Scientist: The target is a DUF1798 family protein from Bacillaceae: MSKTEALALTEQMLKLLDEINDLYEEVRATKKECDFTNEVEPFAKKADELTDSWQQRIEAVIQNEQGHFTGERHVGQVVENIRQLSVQAFYWSTSYSRFKGYLQSTQFLLKTMERQLKESE

The starting design is a 91-residue minibinder: SEEERAREKREFARDFARFLGELLGISEDEALEILVRFAEFFRENGGSEEAIERASEYFKDEVGDRKEIVEMIFFMLRTSNLEDLPELLAQ

Where does it sit?

Colleague: Binder helix 1 lies along target E80, Q84, Q88, Y91, S95, R98 and Y102. Helix 4 covers a partly hydrophobic surface around target F36, A44 and V87. All structures and binding effects here come from computational prediction, not experiment.

Scientist: What does E22->V do?

Colleague: It is predicted to weaken binding, so the starting design stays. Binder E22, on helix 1, forms a salt bridge with target R98 and hydrogen-bonds to the S95 backbone. Valine's side chain can do neither, which may explain why the variant cannot be placed reliably.

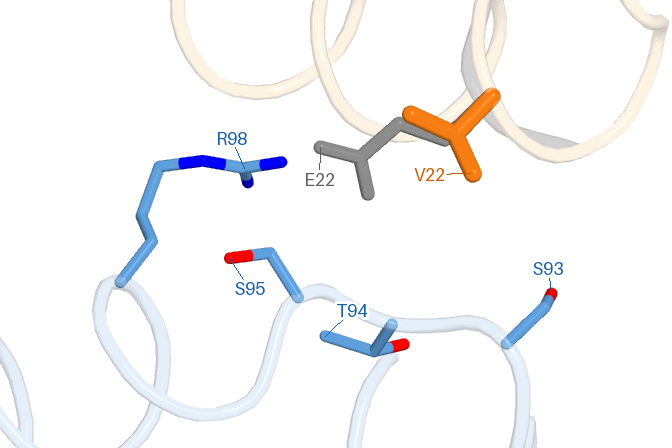
E22->V overlaid on the earlier pose, with the old side chain gray, the new one orange, and target S93, T94, S95 and R98 blue. Here and below, any dashes link polar atoms that lie close in one sampled model; some don't hold up in repeat predictions, and the text doesn't count them.

Scientist: And F19->D, on the same helix?

Colleague: That scores far below the start and is dropped. Binder F19 rests against target Q88 and Y91, while the aspartate variant has no dependable placement. Trading a broad ring for a small, charged group probably sacrifices that packing.

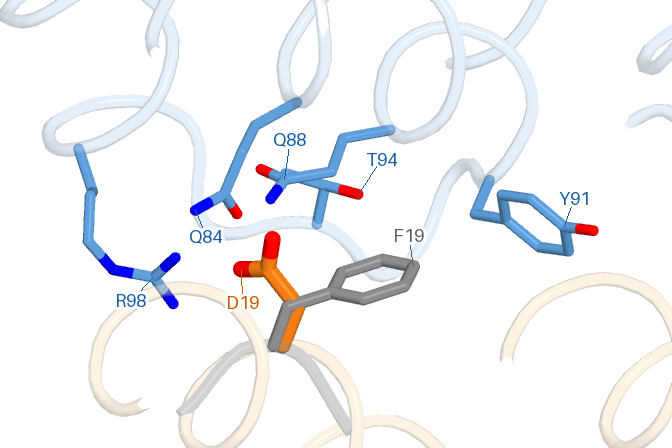
F19->D overlaid on the earlier pose, near target Q84, Q88, Y91, T94 and R98.

Scientist: What about E22->Y + M72->Y?

Colleague: The pair is predicted to be very damaging and is not kept. Besides removing the glutamate, it replaces a flexible helix 4 methionine that fits against target F36 and V87. A rigid ring might crowd that spot, but the new arrangement is uncertain, and this step cannot separate the mutations.

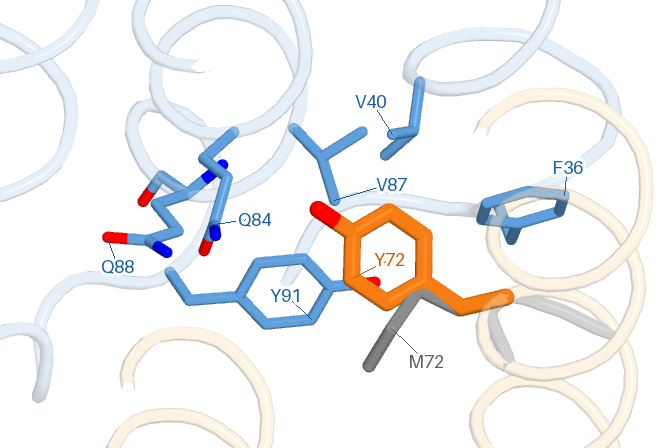
M72->Y overlaid on the earlier pose, near target F36, V40, Q84, V87, Q88 and Y91.

Scientist: How does F75->L fare?

Colleague: It is predicted to bind much worse, so the start still stands. From helix 4, F75 spans target F36, E41, A44, K45 and V87. With leucine, no convincing complex emerges. Hydrophobicity alone seems insufficient here, and the ring's size and flat shape probably matter.

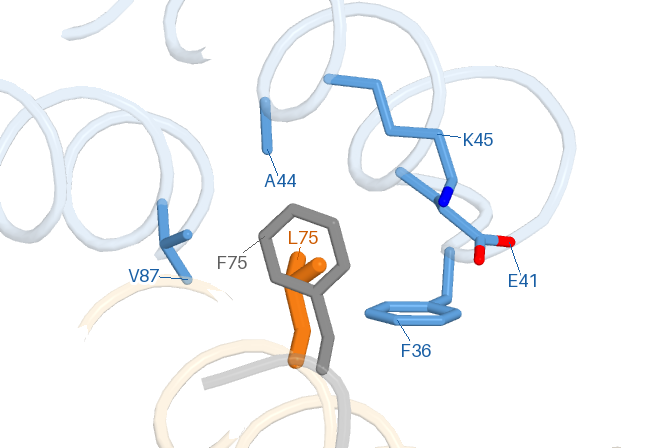
F75->L with target F36, E41, A44, K45 and V87.

Scientist: And E68->Q + T79->I, both on helix 4?

Colleague: Together they are predicted to improve binding, giving a new best design so far. Binder E68 sits near target D35, another acid, whereas neutral Q68 packs against D35 and F36 and hydrogen-bonds to the F36 backbone. Binder I79 keeps threonine's backbone hydrogen bond to target R83 and adds packing there, while binder M76 gains contact with target V87. Less repulsion, closer packing or both could be responsible.

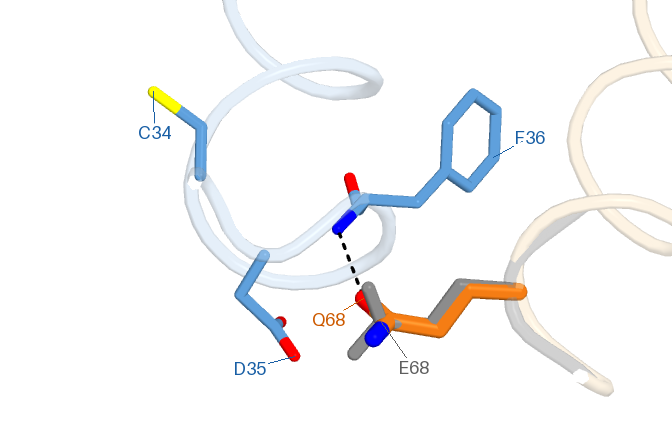
E68->Q with target C34, D35 and F36.

Scientist: What does N81->D do on that background?

Colleague: It scores above the best design so far and is kept. Neither residue at this loop position touches the target consistently. Binder F12 gains packing against target R83, but the contacts offer no clear explanation.

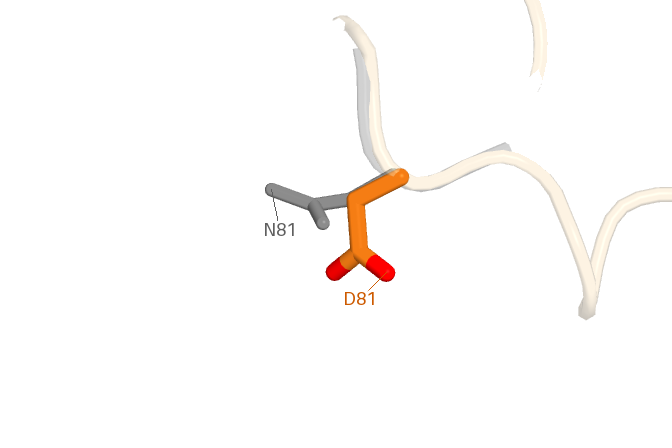
N81->D, with no target residue close enough to draw.

Scientist: What about E22->Y alone?

Colleague: It is predicted to impair binding severely, so glutamate stays. The binder shifts to another pose, with tyrosine making no lasting target contact. As with valine, losing the links to target S95 and R98 is the likely cause. The earlier double mutation therefore says little about M72->Y itself.

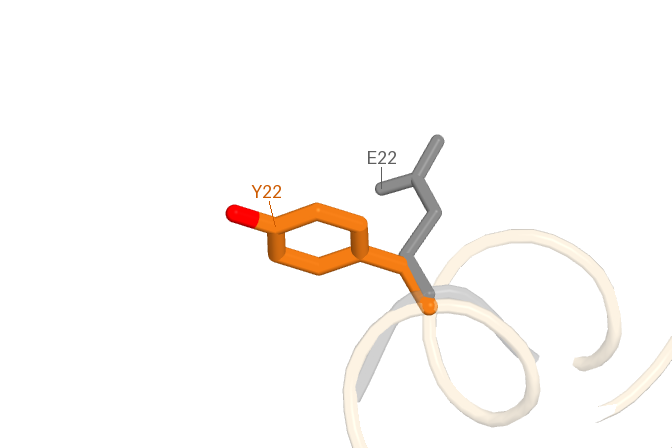
E22->Y with the old binder overlaid on the new pose and no target residue close enough to draw.

Scientist: And E71->K, on helix 4?

Colleague: This charge reversal is predicted to be advantageous and carries forward. Both residues lie against target F36 and hydrogen-bond to T37, so their own contacts don't explain it. Elsewhere, binder E22 gains packing against target T94, and new hydrogen bonds join binder Q68 to the target T37 backbone and binder S80 to target E80. Lysine may better suit a region containing the target acids D35 and E41.

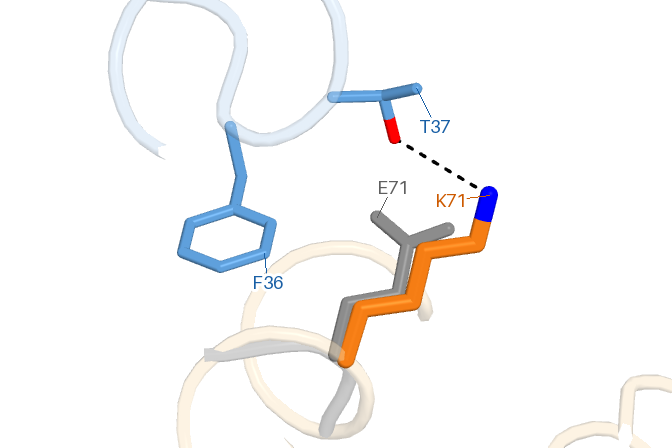
E71->K with target F36 and T37.

Scientist: What happens with F19->M + Q68->R?

Colleague: The variant scores far below the best design so far and is discarded. It gives up the ring against target Q88 and Y91, and the glutamine bonded to the target backbone at F36 and T37. Its pose is too uncertain to read new contacts, and either mutation could be responsible.

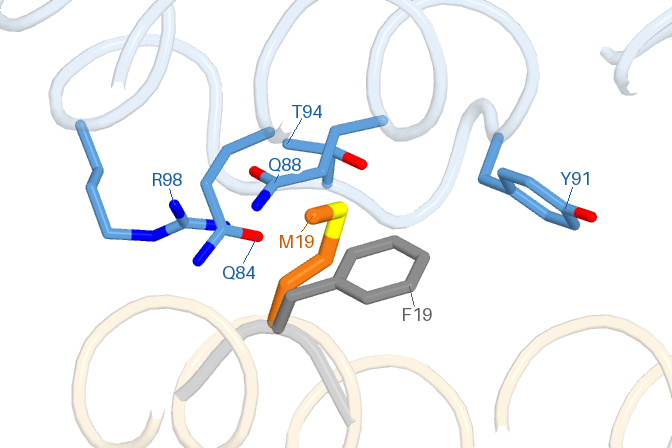
F19->M overlaid on the earlier pose, near target Q84, Q88, Y91, T94 and R98.

Scientist: How about E8->M + D15->N, on helix 1?

Colleague: They are predicted to strengthen binding, and both are kept. Binder M8 settles against target G76, which glutamate only grazes. Binder N15 loses aspartate's hydrogen bond to target Y102 and merely brushes Q84, Q88 and Y102. Meanwhile, binder F19 and L23 gain packing against target T94, and binder E22 against target R98. The helix may sit more snugly, though neither mutation can be credited alone.

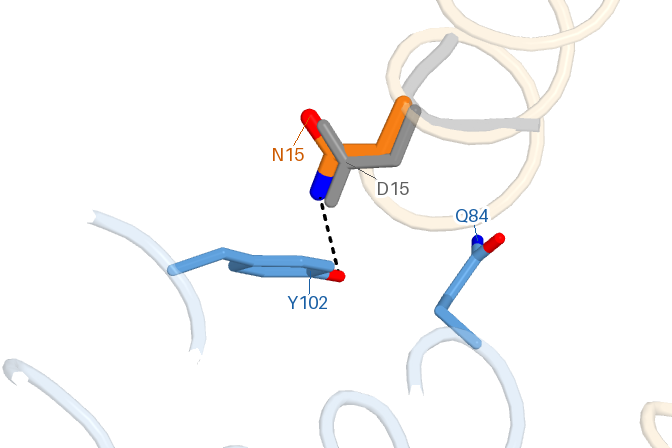
D15->N with target Q84 and Y102.

Scientist: And R5->L + M72->S?

Colleague: That combination is predicted to bind much worse and is dropped. On helix 1, R5 forms a salt bridge with target E80, whereas leucine finds no regular partner. Binder M72 packs against target F36, V87 and Y91; serine still touches F36 and hydrogen-bonds to Y91, but loses V87. The recently gained packing against target T94 and R98 also disappears. Both lost charge pairing and lost bulk may contribute.

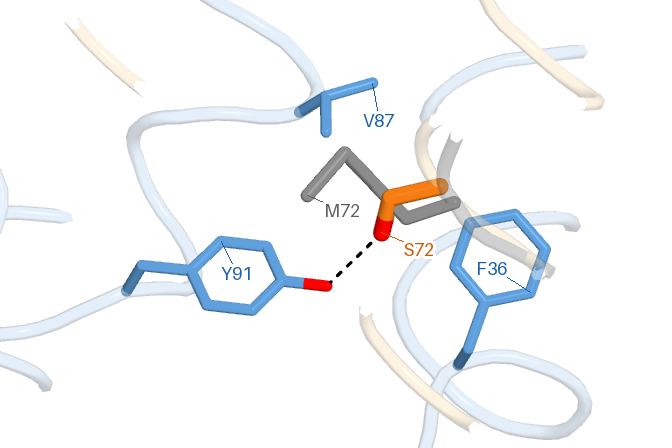
M72->S with target F36, V87 and Y91.

Scientist: What does F75->T + M76->Y give?

Colleague: It is predicted to weaken binding sharply, so neither is kept. Binder F75 and M76 both touch target V87, and M76 also meets target Q84. The variant has no trustworthy pose. Threonine may underfill one spot, or tyrosine overfill the other.

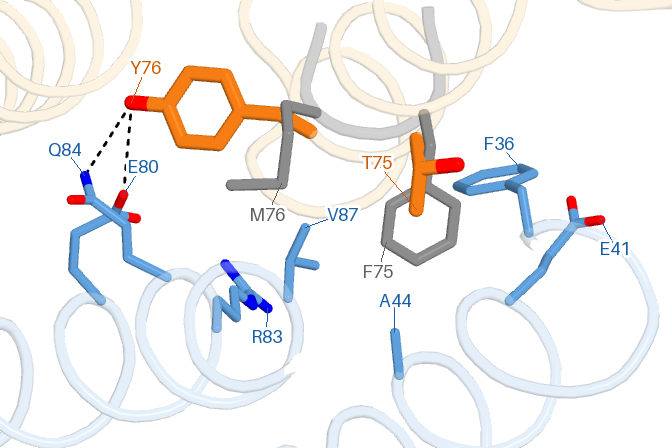
F75->T + M76->Y with target F36, E41, A44, E80, R83, Q84 and V87.

Scientist: And F75->K + I79->R?

Colleague: This step scores below the best design so far and is set aside. Binder I79 packs against target D48 and R83. Arginine forms a salt bridge with that aspartate and hydrogen-bonds to target R83 and S86, but brings positive charge close to R83. Binder K75 keeps target F36 and E41 while losing A44, K45 and V87, and helix 1 loses some packing against target T94 and R98. The new polar contacts apparently don't cover those costs.

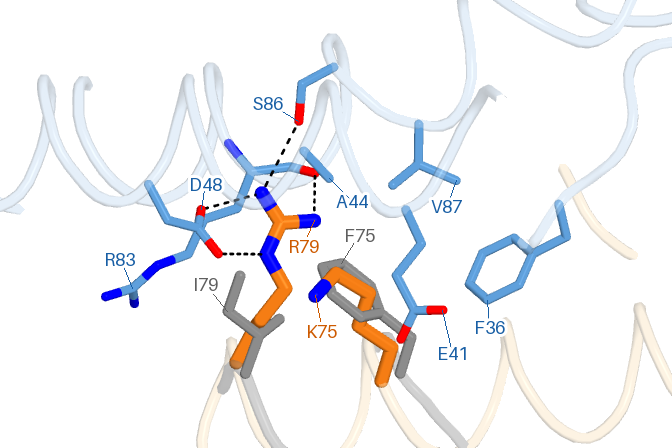
F75->K + I79->R with target F36, E41, A44, D48, R83, S86 and V87.

Scientist: How does F19->A + I79->E compare?

Colleague: It is predicted to be highly damaging and is dropped. Binder A19 reaches target Q88 but no longer Y91 or T94. Binder E79 loses its hold on target R83 and puts negative charge beside D48. Helix 1 sheds further packing, and binder S80 loses its hydrogen bond to target E80. Reduced coverage and repulsion are both plausible causes.

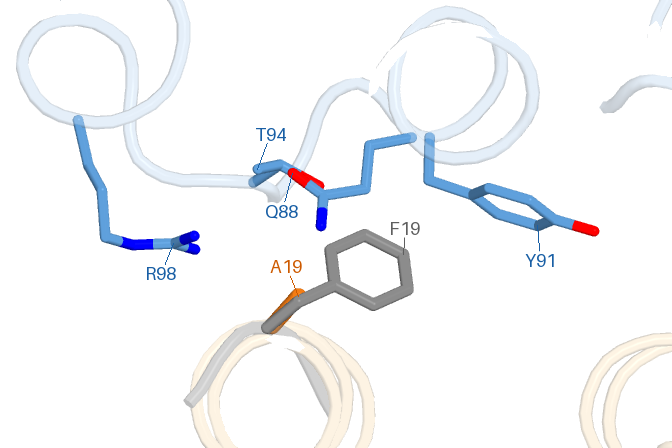
F19->A with target Q88, Y91, T94 and R98.

Scientist: What about Q68->W?

Colleague: Tryptophan is predicted to impair binding, so glutamine stays. Binder Q68 lies against target F36 and hydrogen-bonds to its backbone and to D35. Tryptophan instead leans on target Y91, which loses contact with binder L23. Helix 1 gains hydrogen bonds to target Q84 and R98 but loses some packing at T94 and R98. The smaller amide seems a better match for this exposed target backbone.

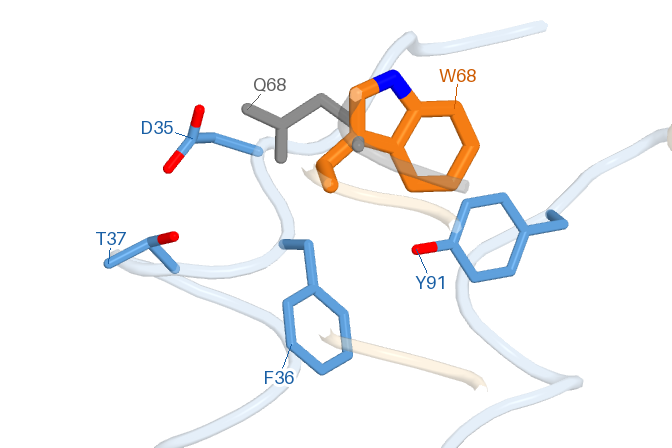
Q68->W with target D35, F36, T37 and Y91.

Scientist: And N15->H + F75->K?

Colleague: It scores far below the best design so far and is not kept. Binder N15 only skims the target, while F75 packs broadly between target F36 and V87. The new contacts cannot be read with confidence. Losing the ring fits the other results at position 75, although histidine may contribute too.

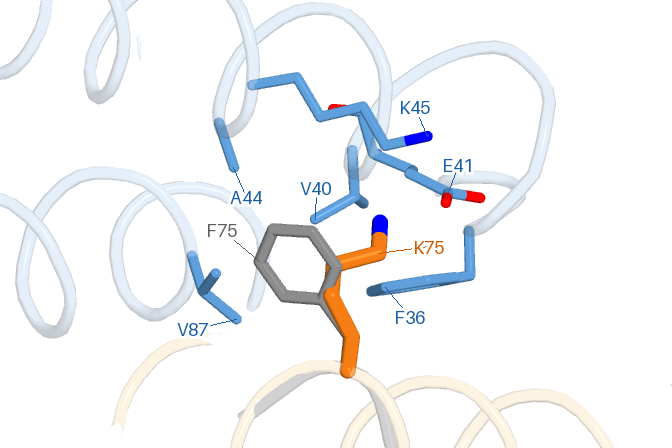
F75->K overlaid on the earlier pose, near target F36, V40, E41, A44, K45 and V87.

Scientist: Which design is best overall?

Colleague: The one carrying E8->M + D15->N + E68->Q + E71->K + T79->I + N81->D. It is predicted to bind far better than the start, with a confidently modelled interface.

Its sequence is: SEEERARMKREFARNFARFLGELLGISEDEALEILVRFAEFFRENGGSEEAIERASEYFKDEVGDRKQIVKMIFFMLRISDLEDLPELLAQ

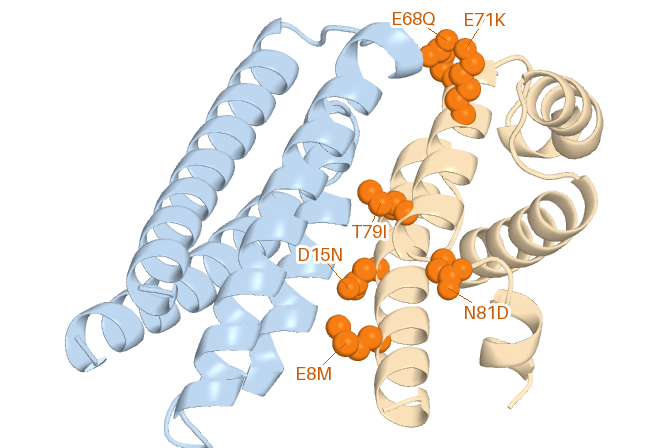
The final complex, with the target pale blue, the binder pale orange and side chains that differ from the start as orange spheres.

Scientist: So what does this target want from a binder?

Colleague: The predictions favor two aromatic anchors: binder F19 against target Q88, Y91 and T94, and binder F75 across target F36, E41, A44, K45 and V87. They also favor glutamate at binder position 22, linking target R98 and the S95 backbone, and a neutral amide at 68, beside target D35 and F36. Lysine at 71 and aspartate at 81 are preferred for less obvious reasons.

More tentatively, since the evidence comes from paired mutations, they favor nonpolar side chains at binder positions 8, 72, 76 and 79, and arginine at 5 facing target E80. They argue against shrinking or charging either anchor, removing the acid at 22 or putting a bulky ring at 68, and probably against placing acids beside target D35 or D48.